# Designing a minibinder for a fish receptor, swap by swap

The target is a G-protein coupled receptors family 2 profile 1 domain-containing protein from Percomorphaceae.

Target sequence: MSLQCAMASGKVLEETYLKWVQYKDDCVRMIENEPLPQGLFCNRTFDRYACWPDTPAGSMVNISCPFYLPWYDKVSQGAVRRLCGSDGLWERGDNGQVWRDMTQCEEEEVTKLHCTRNYIHANLFLSLILRAVSVIIKDTMLDATGEEKS

Starting binder: DDDDDEEDLIMTLMTIIMILALYLIKHGDGEDADEKLEKLYNLAQKLQFGDFDEKDFEELFSIIKDILASQ

Computed backbone of the complex, before any changes:
């Protein structure tokens, strides 16, 4: 059952990254090899998360959730979506970035609860990292001004 | 006791690296994000094999700072 805190393991990170590289390489191959479509299309692209095909202007495209996701087994039937505008440009959201609906591909809240300790630690640790880096920067500045001491 | 603190630190850093990598996969832009992803992978490998030093910590923090600033 348990990808509980497995997201924090080096094995899961390695598997995710290697699968992501495979996904990226497959996408680059599709982009380079597929024939150019007729008409007005949003251009095929890899947005680092998903591989988007040429999509007719004025239409929505659905693609499967990326297989490299650590929780892919739970979202394998889901899709991520984009909208191609009538002008042949991918529609953008309010933040100015290309709009994309990833909600069917997100990790469930129950799984997040199993790794609550790590998420809490990550938030608290960011605060501690900032404090620790301030100390390290101070020590480094002192070393730089006084050179290497014995 | 220091061993317990070190294991907690390693687990926390690995979790942060994973969170950052997935964030860059979802929201990163351009070649800068690809470079950061590769750096995060290398940092995770160093952390997993016990080669993580102060310079690696500074690199991780630099990546965190850049990502937070881009929000």
């Amino acid at each position: 059952m348990s990808l509980q805190c497995a997201m924090a393991s080096g094995k899961v990170l390695e598997e995710t990254y290697l699968k992501w590289v495979q996904y990226k390489d497959d996408c680059v191959r599709m982009i380079e090899n597929e024939p150019l479509p007729q008409g007005l299309f949003c251009n095929r692209t890899f947005d680092r998360y998903a591989c988007w095909p040429d999509t007719p202007a004025g239409s929505m495209v659905n693609i499967s959730c990326p297989f490299y996701l650590p929780w892919y087994d739970k979202v394998s039937q889901g899709a991520v979506r984009r909208l191609c505008g009538s002008d042949g440009l991918w529609e953008r959201g309010d933040n100015g970035q290309v709009w994309r609906d990833m909600t069917q591909c997100e990790e469930e809240e129950v799984t997040k609860l199993h790794c609550t300790r790590n998420y809490i630690h990550a938030n608290l640790f960011l605060s501690l990292i900032l404090r620790a880096v301030s100390v390290i920067i101070k020590d480094t500045m002192l070393d730089a001004t006084g050179e290497e001491k014995s | 006791d220091d061993d317990d603190d070190e294991e907690d630190l390693i687990m926390t850093l690995m979790t942060i690296i994973m969170i950052l990598a997935l964030y860059l996969i979802k929201h990163g832009d351009g070649e800068d994000a690809d470079e950061k992803l590769e750096k995060l992978y290398n940092l995770a490998q160093k952390l997993q094999f016990g080669d993580f030093d102060e310079k690696d910590f500074e690199e991780l923090f630099s990546i965190i700072k850049d990502i937070l600033a881009s929000q």

Every structure and outcome here is computed, and none comes from a laboratory measurement.

## Round 1

What happens with the binder swaps Ile19Val, Leu37Met and Phe61Tyr, one in each helix?

Prediction: The design scores below the start, which remains the running best. Val19 settles against target Tyr119, and Met37 reaches target Tyr17 as well as Trp20. Tyr61 trades target Ile129 and Val133 for Leu130, while helix 1 loses packing on target Ala8 and His121. These losses may outweigh the gains.

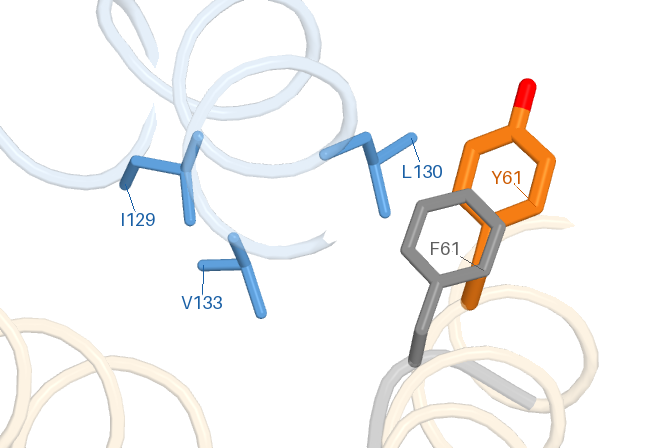
Phe61Tyr near target Ile129, Leu130 and Val133, with the old side chain gray, the new one orange and target residues blue. Here and below, any dashes link polar atoms that lie close in one sampled model; a bond that most other predictions lack is treated as absent in the text.

## Round 2

How do Met18Asp in helix 1 and Asp34Glu and Gln45Asn in helix 2 fare?

Prediction: They are predicted to be severely damaging and are dropped. No reliable pose emerges. Met18 lay against target Val12 and Leu13, a greasy patch that probably disfavors a charge. Lengthening Asp34 could also disturb its salt bridges to target Lys24 and Arg48.

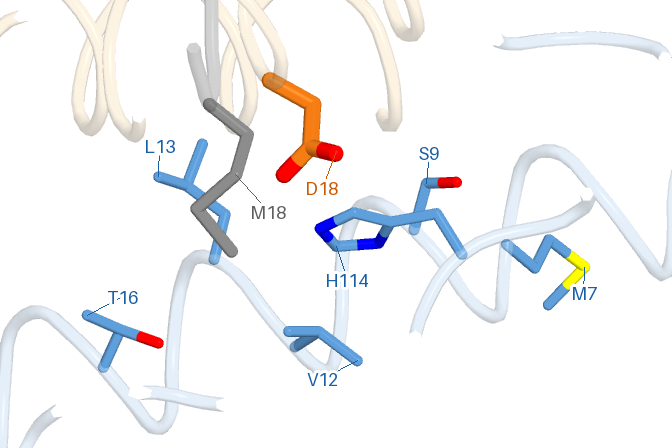
Met18Asp beside target Val12, Leu13 and Thr16.

## Round 3

What about Leu13Glu, Ala33Arg and Phe61Tyr, spread across the three helices?

Prediction: This set scores far below the running best. The binder cannot be placed with confidence. Its Leu13 had touched target Phe125, and its Ala33 target Arg48. Putting arginine beside arginine may cause repulsion, though no swap is tested alone.

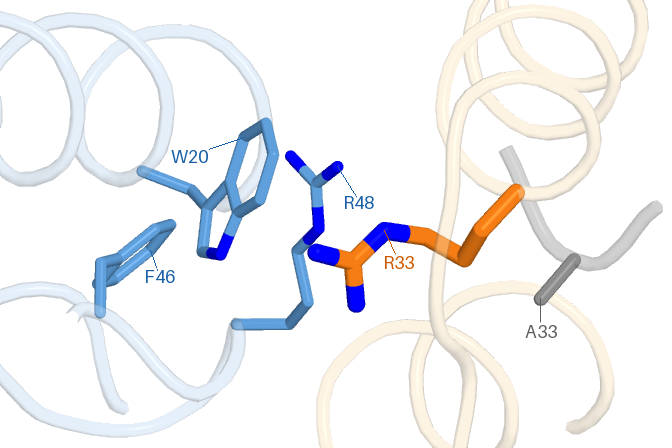
Ala33Arg with target Trp20, Phe46 and Arg48.

## Round 4

What follows from Met11Ala and Met18Leu in helix 1, plus Phe61Met in helix 3?

Prediction: The trio is predicted to improve binding and becomes the running best. Leu18 keeps the hydrophobic contact with target Val12 and Leu13, Ala11 moves from target Ala8 and Asn118 to Ala6, and Met61 has no lasting partner. The binder shifts, bringing Leu22 onto target Pro70 and Lys26 onto target Met102. The credit cannot be divided among the swaps.

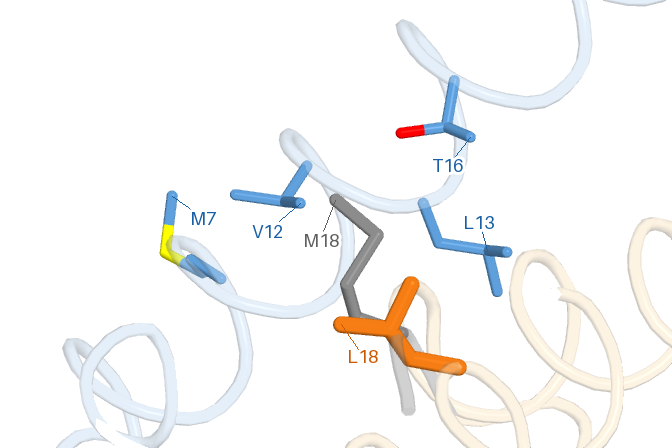
Met18Leu among target Met7, Val12, Leu13 and Thr16.

## Round 5

What does Tyr41Asn do in helix 2?

Prediction: It is predicted to impair binding, so tyrosine stays. The ring rested on target Glu14 and Tyr17, whereas asparagine reaches only Tyr17 in a shifted pose. The smaller side chain probably covers too little of this target helix.

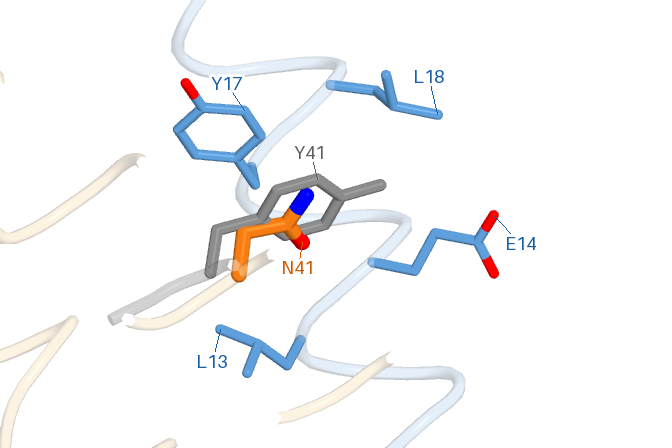
Tyr41Asn near target Glu14 and Tyr17.

## Round 6

How does the design respond to Phe57Leu in helix 3?

Prediction: The swap is predicted to be tolerated, but is not adopted. As the pose adjusts, position 57 moves from target Ile136 to Met141, and binder Ile19 meets target Tyr119. One hydrophobic contact seems to substitute for another.

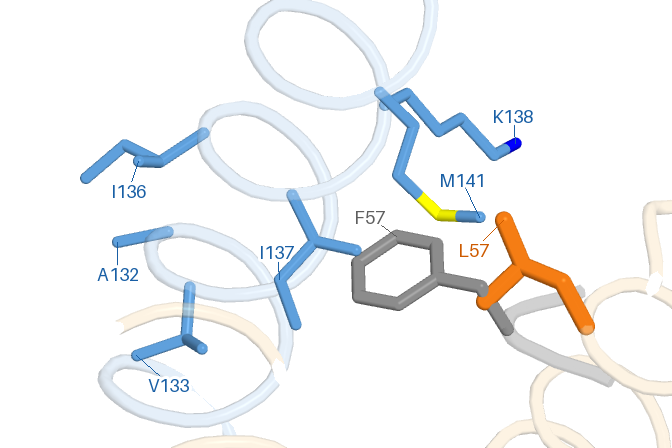
Phe57Leu with target Ile136 and Met141.

## Round 7

What is the effect of Leu13Gln in helix 1?

Prediction: It scores about level with the running best, which stands. Neither side chain holds a steady target contact here, which may explain the indifference. New packing elsewhere, including binder Thr12 on target His121, brings no clear benefit.

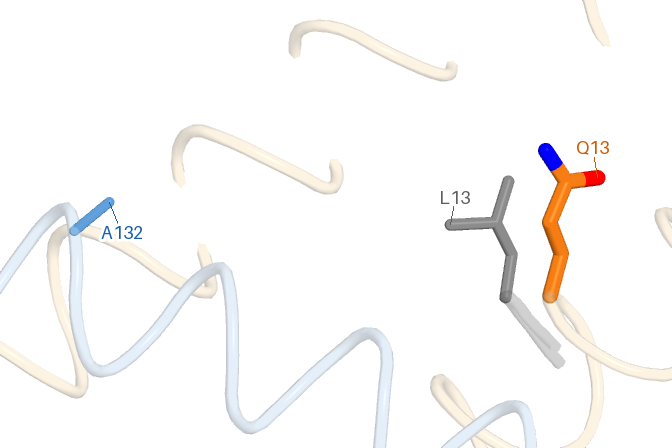
Leu13Gln near target Ala132.

## Round 8

What comes of Ala33Lys in helix 2?

Prediction: Lysine is predicted to be damaging and is discarded. Alanine sat against target Arg48, while lysine finds no stable partner. Binder Gly28 loses its backbone hydrogen bond to that arginine, and binder Leu22 leaves target Trp71. As with Ala33Arg, a long, positive side chain appears ill suited beside the target's positive charge.

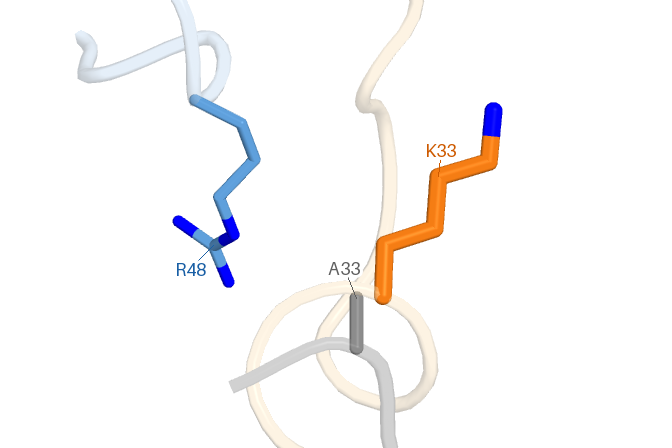
Ala33Lys beside target Arg48.

## Round 9

How does Met14Gln in helix 1 compare?

Prediction: It is predicted to be advantageous and is carried forward. Methionine leaned on target Ser9 and Gly10. Glutamine keeps the Ser9 contact and hydrogen-bonds to the Gly10 backbone. That bond may outweigh contacts lost as the binder moves, including Leu18 with target Val12.

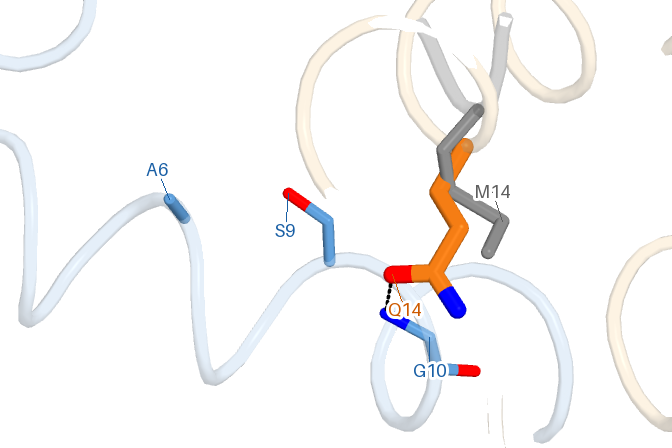
Met14Gln with target Ala6, Ser9 and Gly10.

## Round 10

What if Lys26Tyr in helix 1 accompanies Glu38Lys and Tyr41Met in helix 2?

Prediction: They are predicted to impair binding greatly and are dropped. The model gives no dependable pose. Lys26 had lain against target Tyr49, its backbone bonded to target Arg100, while Glu38 only grazed target Tyr17. Losing the binder's Tyr41 ring plausibly contributes, given round 5.

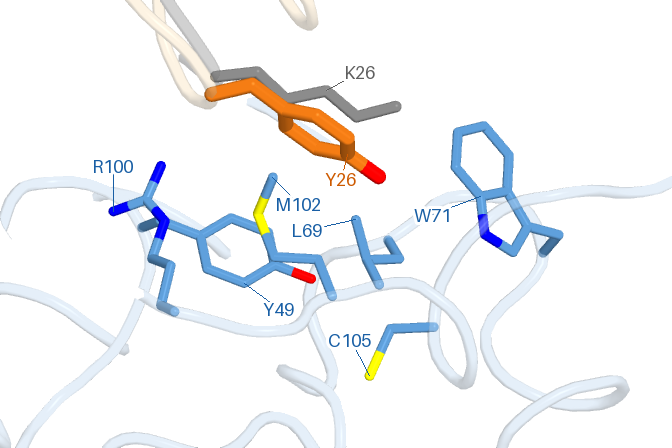
Lys26Tyr near target Tyr49, Arg100 and Met102.

## Round 11

Where do Asp8Leu and Ile19Thr in helix 1, with Leu37Ile in helix 2, leave the design?

Prediction: It scores above the running best and replaces it. Leu37 touched target Trp20, and isoleucine, which branches nearer the backbone, adds target Tyr17 and Arg48. Leu8 only brushes target Met7, Thr19 gives up target Tyr119, and Gln14 loses its hydrogen bond as the pose shifts. The broader packing of Ile37 is a plausible cause, but is not isolated.

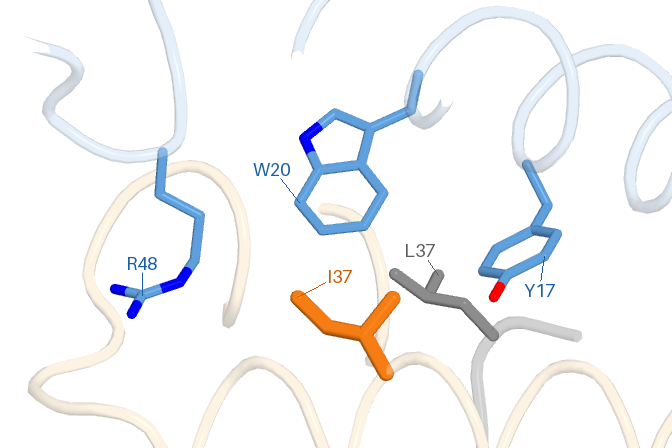
Leu37Ile among target Tyr17, Trp20 and Arg48.

## Round 12

What does the charge reversal Glu35Lys do in helix 2?

Prediction: It is predicted to be neutral, and glutamate stays. Neither residue engages the target steadily, so charge here probably matters little, although binder Lys26 regains target Met102.

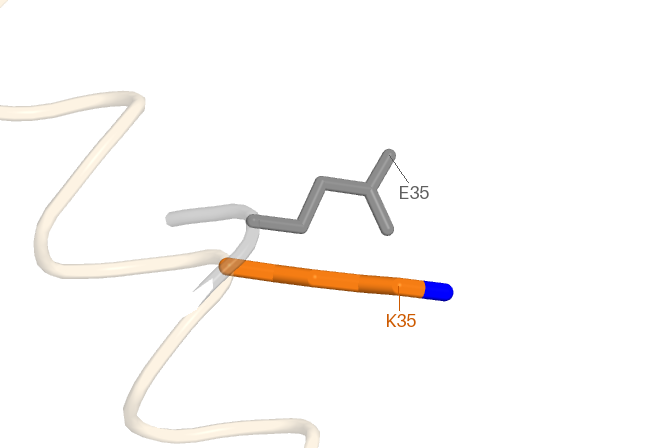
Glu35Lys, with no target residue close enough to draw.

## Round 13

How do Leu9Val and Ala11Leu in helix 1 combine with Ala44Gln in helix 2?

Prediction: The combination scores below the running best and is set aside. Position 9 still lacks a partner, and Leu11 moves from target Met7 to Ala6. Gln44 retains target Leu13 and bonds to the backbone of target Gly10, but binder Thr15 loses its bond to target Ala8. Added bulk may displace helix 1.

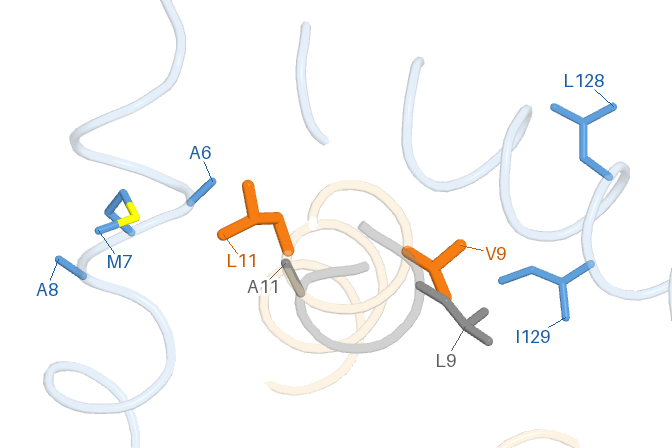
Ala11Leu and Leu9Val with target Ala6, Met7, Ala8, Leu128 and Ile129.

## Round 14

What results from Ile25Tyr in helix 1 with Glu38Phe and Ala44Val in helix 2?

Prediction: The set is predicted to be highly damaging and is not kept. Tyr25 retains target Trp20 and Tyr68 and the backbone bond to target Tyr49, but no longer packs against Tyr49. Positions 38 and 44 keep their partners, while binder Leu18 leaves target Thr16. These modest changes do not explain so large a fall.

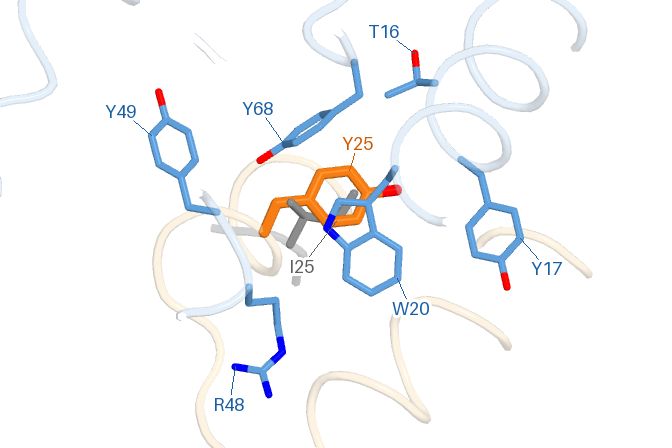
Ile25Tyr among target Trp20, Tyr49 and Tyr68.

## Round 15

What about Leu18Asn in helix 1, alongside Ile37Tyr and Tyr41Glu in helix 2?

Prediction: The design scores far below the running best, which stays. No trustworthy pose remains. Leu18 had nestled against target Ala8, Leu13 and Thr16, while Ile37 and Tyr41 shared target Tyr17. Polar replacements at 18 and 41 probably sacrifice packing, and Tyr37 may crowd its site.

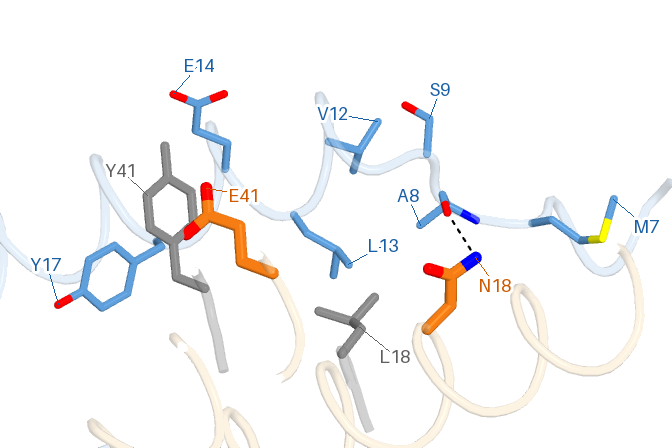
Leu18Asn and Tyr41Glu near target Ala8, Leu13, Glu14 and Tyr17.

## Round 16

What happens when helix 1 takes Leu8Val, Thr15Tyr and Ile16Tyr?

Prediction: These swaps are predicted to impair binding and are left out. Val8 has no steady partner, and Tyr16 gains target Phe125. Tyr15 touches target Met1 and Cys115, exchanging the hydrogen bond to the backbone of target Ala8 for one to that of Cys115. The new contacts apparently do not compensate for what the shifted pose gives up.

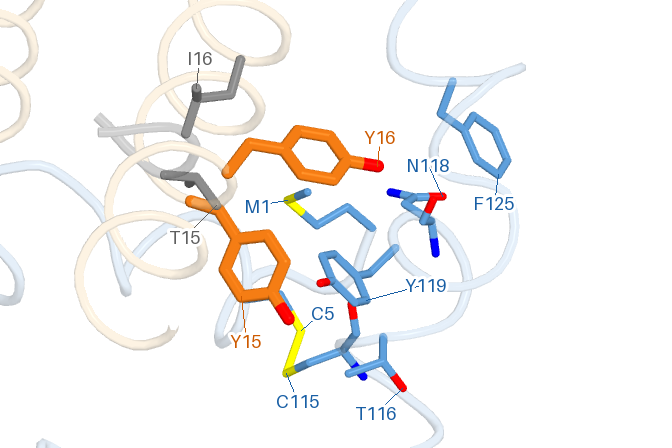
Thr15Tyr and Ile16Tyr with target Met1, Cys115 and Phe125.

## What does this target want from a binder?

The overall best comes from round 11 and scores far above the start. It carries Asp8Leu, Met11Ala, Met14Gln, Met18Leu, Ile19Thr, Leu37Ile and Phe61Met.

Final binder: DDDDDEELLIATLQTIILTLALYLIKHGDGEDADEKIEKLYNLAQKLQFGDFDEKDFEELMSIIKDILASQ

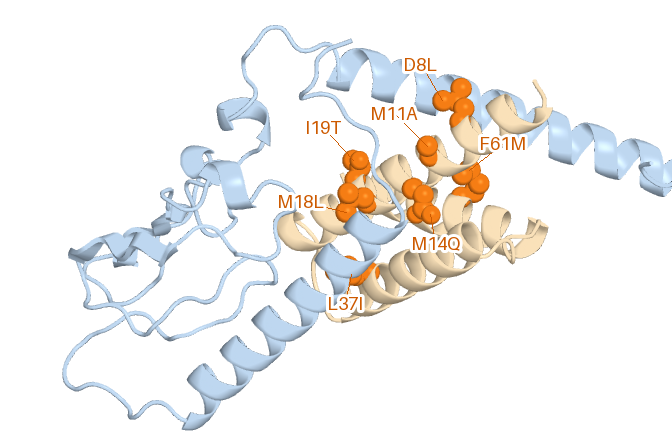
The final complex, with the target pale blue, the binder pale orange and side chains that differ from the start as orange spheres.

The predictions favor hydrophobic side chains along binder helices 1 and 2: Leu18 on target Leu13, Leu22 on target Pro70 and Trp71, Ile25 among target Trp20, Tyr49 and Tyr68, and Ile37 on target Tyr17 and Trp20. Single swaps support tyrosine over asparagine at 41, glutamine over methionine at 14, and alanine over lysine at 33. Target Arg48 is the modelled polar anchor, held by binder Asp34 and the backbones of Gly28 and Gly30. Binder Thr15 and Lys26 add hydrogen bonds to target Ala8 and Arg100, while binder positions 13, 35 and 57 each tolerate a single swap.

The predictions disfavor a long, positive residue at binder position 33. Less certainly, because the swaps come in groups, they also argue against polar residues at 18 and extra bulk at 11, 15, 25 and 44.